# Designing an antibody Fv against a Parcubacteria deaminase domain protein

The target is a CMP/dCMP-type deaminase domain-containing protein from the Parcubacteria group.

Target sequence: MLNLIKEAQNIIEQHYVKGKHSVGAAIRTKSGKIYTGISINSQKVDLCSEWLAVGQALLAGDREIEMIVAVKRHEDGTFEIYPPCGLCRELYVTYCPEAQIILSEIKTSKAIDLLPSAWKKI

Starting Fv, with its heavy chain (HC) and light chain (LC) each numbered sequentially: VH: DVKLQESGGGLVQPGGSLKLSCAASGFNLKKYAMSWVRQTPEKRLEWVAYISAYIGATYYPDTVKGRFTISRDNAKNTLYLQMNSLKEDTAMYYCARGPSLLLSIYDKQVWGAGTTVTVSS VL: DIQMTQSPSSLSASLGGKVTITCKASQDLLGAVAWYQHKPGKGPRLLIHYGKKLQPGIPSRFSGSGSGRDYSFSISNLEPEDIATYYCLQLLNQWTFGGGTKLEIK

The two are predicted to dock like this:
């Protein structure tokens, strides 16, 4: 098994820029492949790293996402697992409701349980 | 040289309270997730408390939830475990920097030598 | 609630021999398993992470394998310092240790 948390930590360690890129994400699909992303903070919007990672998997046609994690690199160089924001929780309910989401070092949850009563298009 | 030292164990009556301390040296406690793990008289290991690093989120198993509280005092670089309503809690209690899923911790977990808590009338 | 069934609860082996310890989980762990050594008077010591990643400073005679719900840990070429109790730990959700295996060398 590839270390998913290692990949998320490595990608943000490589690309960290204070104020622009501080969170790395990694997803693993049922194919066994790992896709990564970094957060993109701009003057009007912050794009979560998880959106980039999911986007890459979708572009590859590899849609059965199994597990997701995001890792923050703090300014002092330490790392911490971050839970998904509300926008990422909506992304998961739509695209990978059965995926395991790592919320902290000790807690994982199924994606569909993270946004109860989610809004749905008809 | 990183080190953890537990203290505050002892004999306590059922229903009583006890506060364990864990002094950290060689690293800044607030930067890392910290845990309390106990070994029962039957030699089983059980996680009993977790506090995340900067977020400071706390987690407990159902066996101790509502009775145990993990906290830390960053000025004293000390981790605490407040244990209330003690019952089947006799064990050796360890504080730890770890278990961890993060690379920086995988290679350098730090565990104390433990402190004994005995719940007996 | 993830259960970890560790076998055997104790075993005895000769110096230079090989032992294997197993853990079975109540659900797929996706490889989120660690193996610990515990000696009296000391804190637990991490040996294997993610089912098979040997930690720095741990001899290569220690190994781990497995996937899904079934994981194994082996010590080859047993040495006297290997006398200890060994535990698996699931790291997927709300950590659960296996029941432990006490190793004696005869």
């Amino acid at each position: 098994m590839l270390n998913l948390i290692k990949e998320a930590q490595n990608i943000i360690e490589q690309h960290y820029v204070k104020g622009k890129h501080s969170v790395g994400a990694a997803i693993r699909t049922k194919s066994g492949k790992i896709y990564t992303g970094i957060s993109i903070n701009s003057q009007k919007v912050d794009l979560c790293s998880e959106w980039l990672a999911v986007g890459q998997a979708l572009l590859a046609g590899d849609r059965e996402i199994e597990m997701i994690v995001a890792v923050k690199r703090h300014e002092d160089g330490t790392f911490e697992i971050y839970p998904p924001c509300g926008l990422c929780r909506e992304l998961y309910v739509t695209y990978c409701p059965e995926a395991q989401i790592i919320l902290s070092e000790i807690k994982t949850s199924k994606a569909i349980d993270l946004l109860p009563s989610a809004w749905k298009k008809i | 040289d990183v080190k953890l030292q537990e203290s505050g164990g002892g004999l306590v009556q059922p229903g009583g309270s006890l506060k364990l301390s864990c002094a950290a040296s060689g690293f800044n406690l607030k930067k890392y997730a910290m845990s309390w793990v106990r070994q029962t008289p039957e030699k089983r290991l059980e996680w009993v408390a977790y506090i995340s690093a900067y977020i400071g989120a706390t987690y407990y198993p159902d066996t101790v939830k509502g009775r145990f509280t993990i906290s830390r005092d960053n000025a004293k670089n000390t981790l605490y475990l407040q244990m209330n309503s003690l019952k089947e809690d006799t064990a050796m209690y360890y504080c730890a920097r770890g278990p961890s899923l993060l690379l920086s911790i995988y290679d350098k977990q730090v565990w104390g030598a433990g402190t004994t808590v005995t719940v007996s009338s | 609630d993830i259960q970890m069934t560790q076998s055997p609860s104790s075993l005895s082996a000769s110096l230079g021999g090989k032992v294997t310890i197993t853990c079975k989980a109540s659900q797929d762990l996706l490889g989120a398993v660690a193996w610990y050594q515990h000696k009296p008077g000391k804190g637990p010591r991490l040996l294997i992470h993610y089912g098979k990643k040997l930690q720095p400073g741990i001899p290569s005679r220690f190994s781990g394998s497995g996937s899904g719900r079934d994981y194994s840990f082996s010590i080859s070429n047993l040495e006297p310092e290997d006398i200890a109790t060994y535990y698996c730990l699931q790291l997927l959700n709300q950590w659960t240790f296996g029941g432990g295996t006490k190793l004696e060398i005869k």

All structures and outcomes here are computed predictions, and none has been tested at the bench.

## CDR-H2 and its neighbours

Problem: True or false: HC Y59I + LC G31N + LC N93Q weakens predicted binding to the target.

Solution: True, it is predicted to weaken, so the starting design remains the running best. HC Y59, in CDR-H2, lies across target S104, I106 and K107, whereas the smaller isoleucine loses S104. In CDR-L3, LC N93 hydrogen-bonds to the backbone of target T108, and glutamine still bonds to that residue. LC position 31, in CDR-L1, makes no lasting contact either way. Losing the broad tyrosine ring may be the cost, but this design cannot separate the substitutions.

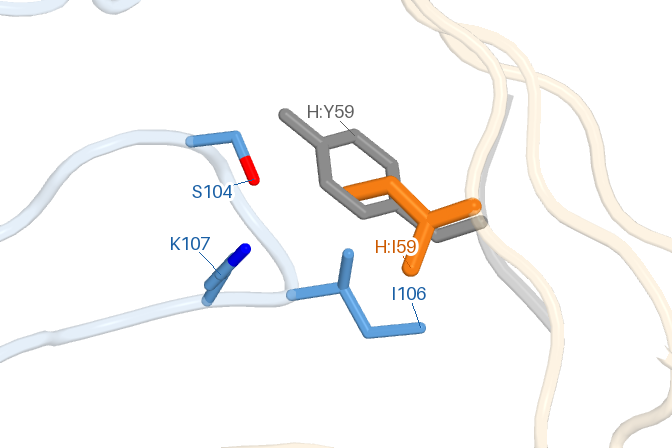
HC Y59I beside target S104, I106 and K107, with the old side chain in gray, the new one in orange and target residues in blue. In every panel, a dashed line is a polar contact in that particular model; a bond that most other predictions lack is treated as absent in the text.

Problem: Characterise the effect of HC Y50Q on predicted binding.

Solution: Unfavourable: predicted binding suffers, and the substitution is dropped. Both tyrosine and glutamine at this CDR-H2 position rest against target I106, but the surroundings shift. HC A53 loses its hold on target E80 and HC K31 leaves target D76, while HC A33 meets target E105 and HC Y54 adds contacts with target T78 and E80. A polar amide may be a poor neighbour for the hydrophobic isoleucine.

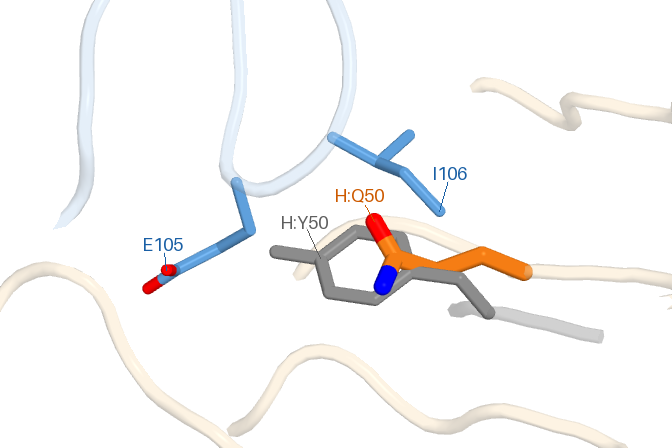
HC Y50Q with target E105 and I106.

Problem: Does HC Y50K + HC Y54I + HC S100L make the modelled binder stickier?

Solution: No, it is predicted to be far less sticky, and the start stays in place. In the running best, HC Y50 touches target I106, HC Y54 leans on target H74 and hydrogen-bonds to D76 and E80, and HC S100 in CDR-H3 hydrogen-bonds to target E105. The variant has no reliable pose, so its contacts cannot explain the result. Removing hydroxyls near acidic residues and placing a charge by a hydrophobic one are both plausible costs.

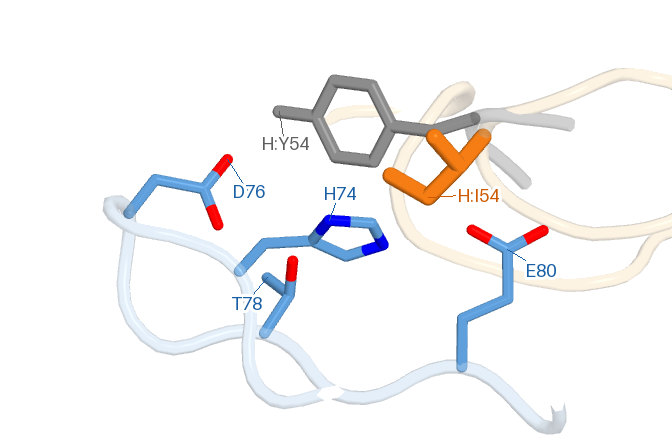
HC Y54I, laid onto the earlier design's pose, with target H74, D76, T78 and E80.

Problem: True or false: HC Y50M + HC A53R + HC Y54R makes this a weaker predicted binder.

Solution: True, it comes out weaker in the prediction and is set aside. HC M50 keeps the contact with target I106. HC R53 trades alanine's contacts with target E80 for a salt bridge to E105 and a hydrogen bond to the F79 backbone. HC R54 bonds to target H74 and forms a salt bridge with D76, but lacks tyrosine's backbone bond to E80. HC I55 lets go of target E80 too. The new charge pairs look attractive, yet they apparently do not repay the loop's lost grip on that residue.

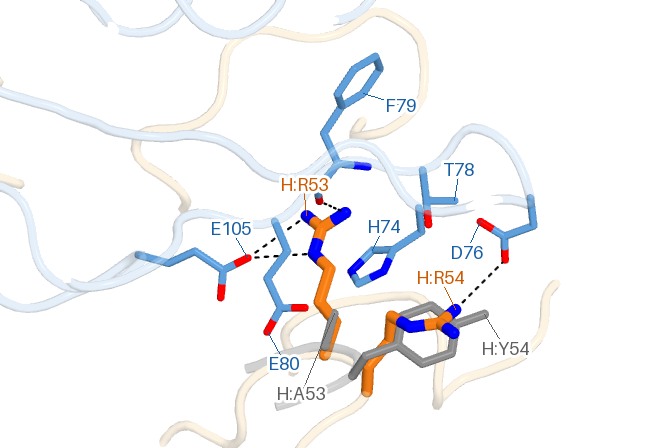
HC A53R + HC Y54R among target H74, D76, T78, F79, E80 and E105.

Problem: How would you characterise the predicted effect of HC Y50G?

Solution: Neutral: predicted binding is about the same, and the running best keeps its tyrosine. Glycine only grazes target I106, so the ring seems dispensable. The surrounding contacts shift just as they do with HC Y50Q, including the loss between HC A53 and target E80. That suggests glutamine's penalty comes from its own side chain, and that a gap here is easier to tolerate than a polar group.

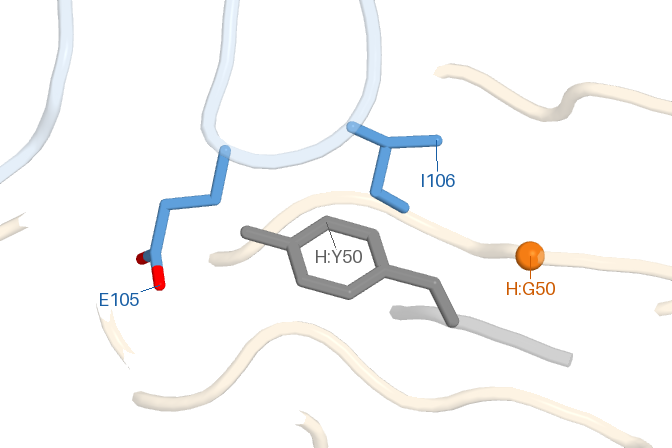
HC Y50G next to target E105 and I106.

Problem: Is the binder expected to be stickier with HC I55N?

Solution: No, it is expected to be less sticky, so isoleucine stays. HC I55 nestles against target E80 and Y82 and makes a backbone hydrogen bond to E80. Asparagine hardly reaches target E80, and the backbone bonds from HC A53 and HC Y54 to it also vanish, although HC Y54 gains a bond to target T78. The hydrophobic side chain probably helps hold CDR-H2 where its backbone can meet the glutamate.

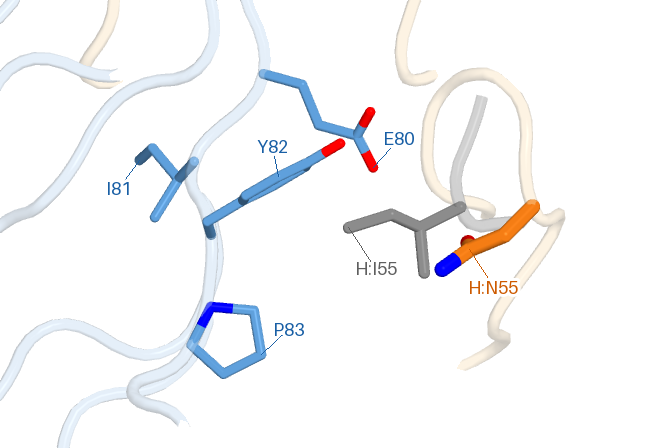
HC I55N with target E80, I81, Y82 and P83.

Problem: True or false: HC I55Q + HC P99D + HC L101V weakens computed binding.

Solution: True, computed binding weakens, and none is kept. HC Q55 touches and hydrogen-bonds to target E80 but loses Y82, and HC A53 again releases target E80. In CDR-H3, HC position 99 only brushes target E105 as either residue, though aspartate brings a like charge. HC V101 keeps target I5 and adds I81, but loses leucine's backbone bond to E105. Any of these could contribute.

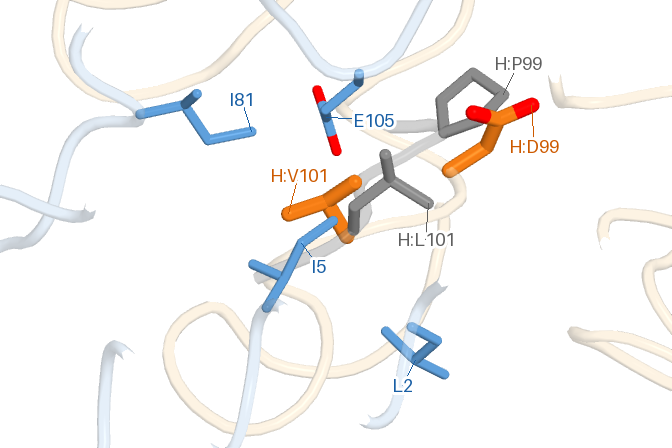
HC P99D + HC L101V near target L2, I5, I81 and E105.

Problem: Characterise what HC Y50R does to modelled binding.

Solution: Strongly unfavourable: modelled binding suffers badly, and the start remains the running best. Tyrosine sits against target I106, while the arginine variant cannot be placed on the target with confidence. With glycine tolerated and glutamine harmful, a reasonable inference is that this site dislikes long polar side chains, especially charged ones. The earlier design containing HC Y50K fits that reading.

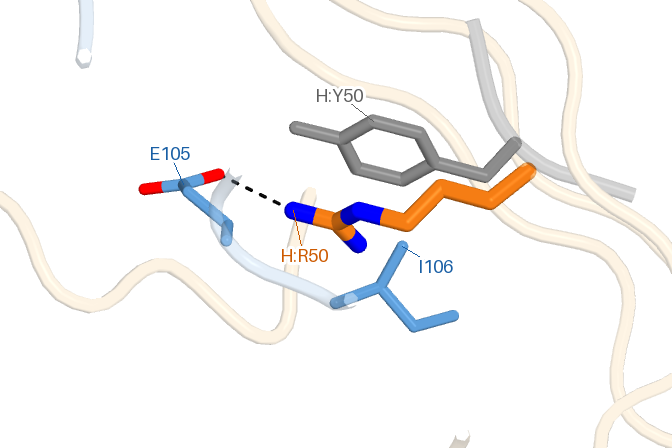
HC Y50R alongside target E105 and I106.

Problem: Does HC Y54F + HC Y59W + LC G31V make the predicted binder stickier?

Solution: No, it is predicted to be much less sticky and is discarded. Phenylalanine lacks the hydroxyl that HC Y54 probably uses to bond to target D76. Tryptophan adds bulk where HC Y59 meets target S104, I106 and K107, and valine restricts the backbone at LC G31, which has no steady partner. No trustworthy pose emerges, so the cause is unresolved.

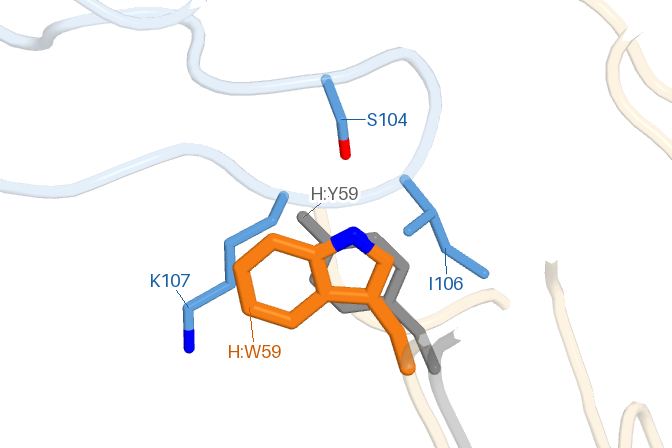
HC Y59W with target S104, I106 and K107.

## CDR-L3 and CDR-H3

Problem: True or false: LC L92I makes the Fv a weaker predicted binder.

Solution: False; predicted binding barely shifts, and leucine is retained. This CDR-L3 leucine has no persistent target contact in the starting design, while isoleucine reaches target M1. A similar hydrophobic side chain touching the end of the target chain appears to add little.

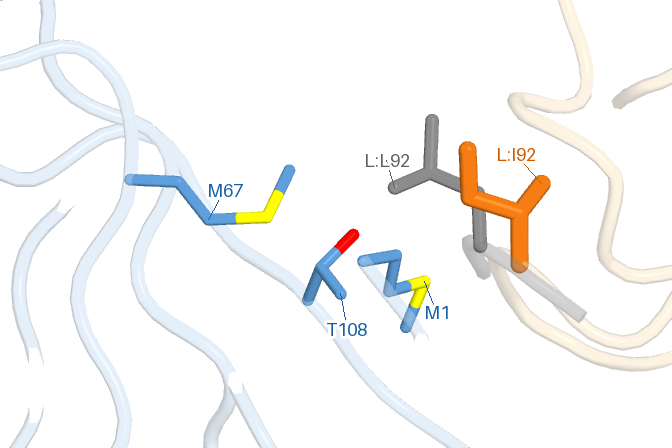
LC L92I near target M1, M67 and T108.

Problem: Characterise the effect of LC W95F on computed binding.

Solution: Neutral: computed binding is essentially unaltered, so tryptophan stays. Both rings press against target I106 from CDR-L3. The smaller aromatic seems to supply enough hydrophobic surface for that job.

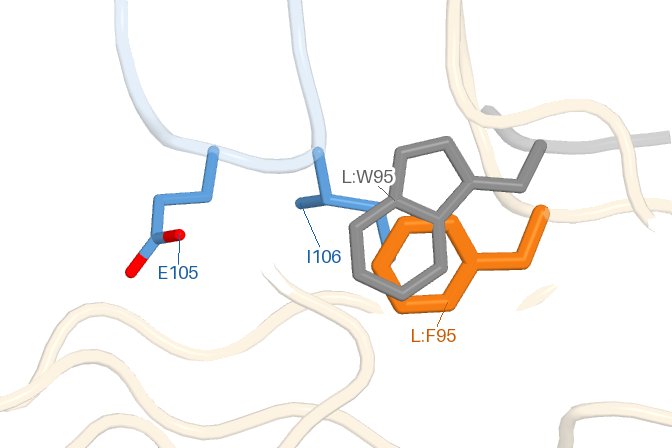
LC W95F beside target E105 and I106.

Problem: Does HC L101A make the modelled Fv stickier?

Solution: Yes, it is predicted to be stickier, and this design becomes the running best. Alanine preserves leucine's contact with target I5 and its backbone hydrogen bond to target E105. Elsewhere, LC Q94 gains a bond to target K107 and HC K31 leaves target D76. The unchanged local contacts do not explain the gain. Perhaps a small side chain lets CDR-H3 settle more easily while keeping the backbone bond that the valine-containing design loses.

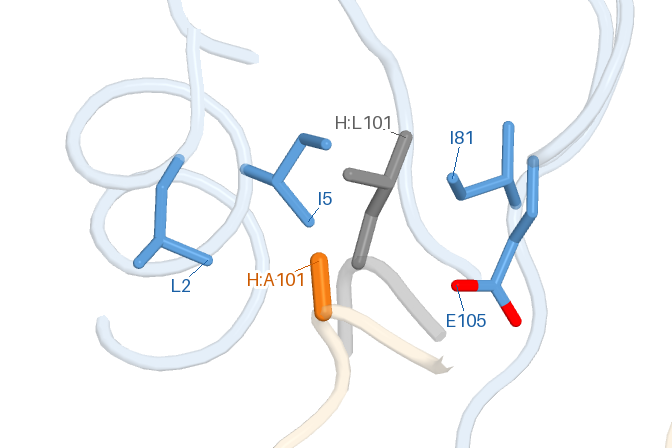
HC L101A with target L2, I5, I81 and E105.

Problem: True or false: adding LC Q94L weakens predicted binding.

Solution: False, it is predicted to strengthen, and LC Q94L joins HC L101A in the running best. The main-chain hydrogen bond between this CDR-L3 position and target I106 survives. Glutamine's hydrogen bond to target K107 gives way to leucine lying against that residue, and LC L92 now touches target M1. Lysine has a long hydrocarbon stem, and covering it may be worth more than a polar bond that competes with water.

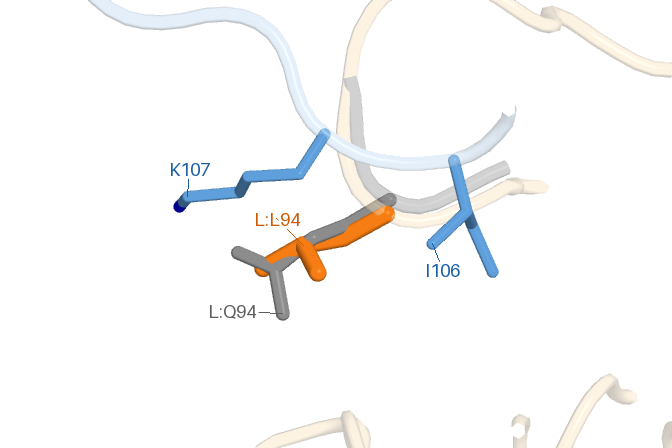
LC Q94L beside target I106 and K107.

## Around the target's N-terminus and T108

Problem: Characterise the predicted effect of HC A33G + HC L103F + LC L30Y.

Solution: Favourable: predicted binding improves, and all three enter the running best. In CDR-L1, LC L30 touches target M67, whereas tyrosine spreads over E66, M67 and Q100 and makes a main-chain hydrogen bond with M1. In CDR-H3, HC position 103 goes from skimming target K6 to a backbone bond with it. HC position 33, in CDR-H1, has no steady contact before or after, and HC Y59 gains a bond to target S104. Tyrosine's ring and hydroxyl plausibly suit the mixed polar and hydrophobic patch around target M67, though no substitution here can be credited alone.

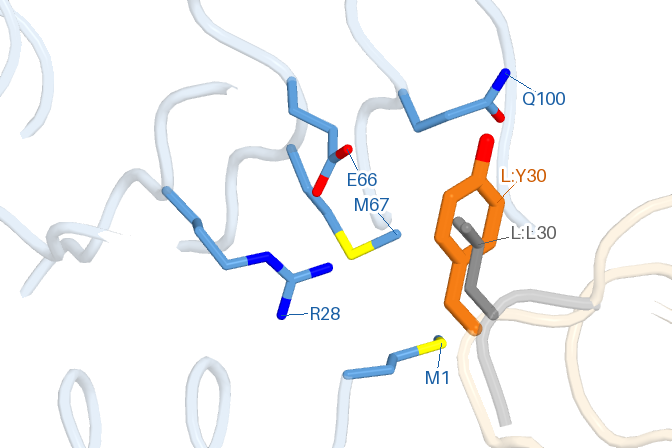
LC L30Y among target M1, R28, E66, M67 and Q100.

Problem: Is the binder predicted to be stickier with LC L92K + LC N93K + LC L94Y?

Solution: No, it is predicted to be far less sticky, and the running best stands. By now LC L92 touches target M1 and T108 and pairs with the T108 backbone, to which LC N93 also bonds. The lysines make only glancing contacts. LC Y94 retains the main-chain bond to target I106 but no longer covers K107. Further away, LC Y30 loses target Q100, and HC L102 exchanges target I5 for E105. Positive charges near target K107 may push CDR-L3 off this strand, though the bulkier tyrosine could share the blame.

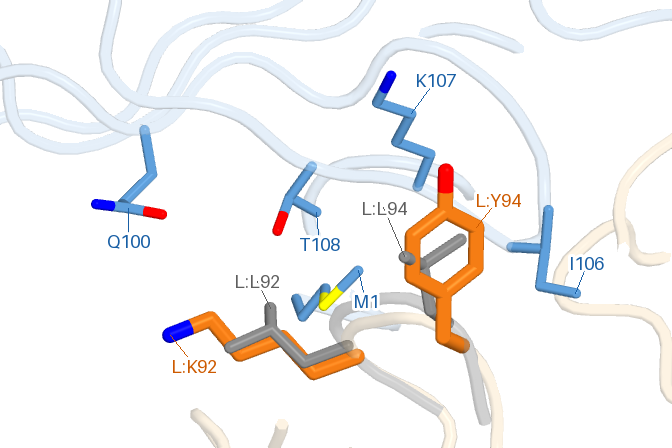
LC L92K + LC L94Y with target M1, Q100, I106, K107 and T108.

## The interface as a whole

The best design carries HC A33G + HC L101A + HC L103F + LC L30Y + LC Q94L. It is predicted to bind far better than the start, with a confidently modelled interface.

Final sequence: VH: DVKLQESGGGLVQPGGSLKLSCAASGFNLKKYGMSWVRQTPEKRLEWVAYISAYIGATYYPDTVKGRFTISRDNAKNTLYLQMNSLKEDTAMYYCARGPSALFSIYDKQVWGAGTTVTVSS VL: DIQMTQSPSSLSASLGGKVTITCKASQDLYGAVAWYQHKPGKGPRLLIHYGKKLQPGIPSRFSGSGSGRDYSFSISNLEPEDIATYYCLQLLNLWTFGGGTKLEIK

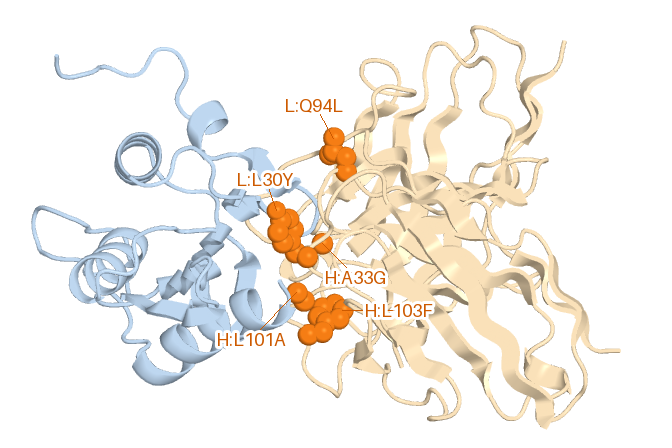
The final complex, with the target in pale blue, the binder in pale orange and side chains that differ from the start as orange spheres.

On the heavy chain, the predictions favour a CDR-H2 backbone that grips target E80, with hydrophobic HC I55 against target Y82 and HC Y54 reaching target H74 and D76. In CDR-H3, they favour a small alanine at HC 101, which joins HC S100 in bonding to target E105, while HC L102 lies against target I5, V71 and F79.

Target I106 sits among aromatic residues: HC W47, HC Y50, HC Y59 and LC W95. There is some latitude here, since glycine at HC 50 and phenylalanine at LC 95 are each tolerated. Next door, the predictions favour leucine at LC 94 over target K107, with CDR-L3 paired to the backbone of target I106 and T108. Tyrosine at LC 30 covers the patch around target M67, although it is tested only alongside HC A33G and HC L103F.

The predictions argue against glutamine or arginine at HC 50, a polar replacement for HC I55 and, less certainly, lysines at LC 92 and 93. More broadly, they favour side chains that fit while preserving the backbone hydrogen bonds over new salt bridges gained at those bonds' expense.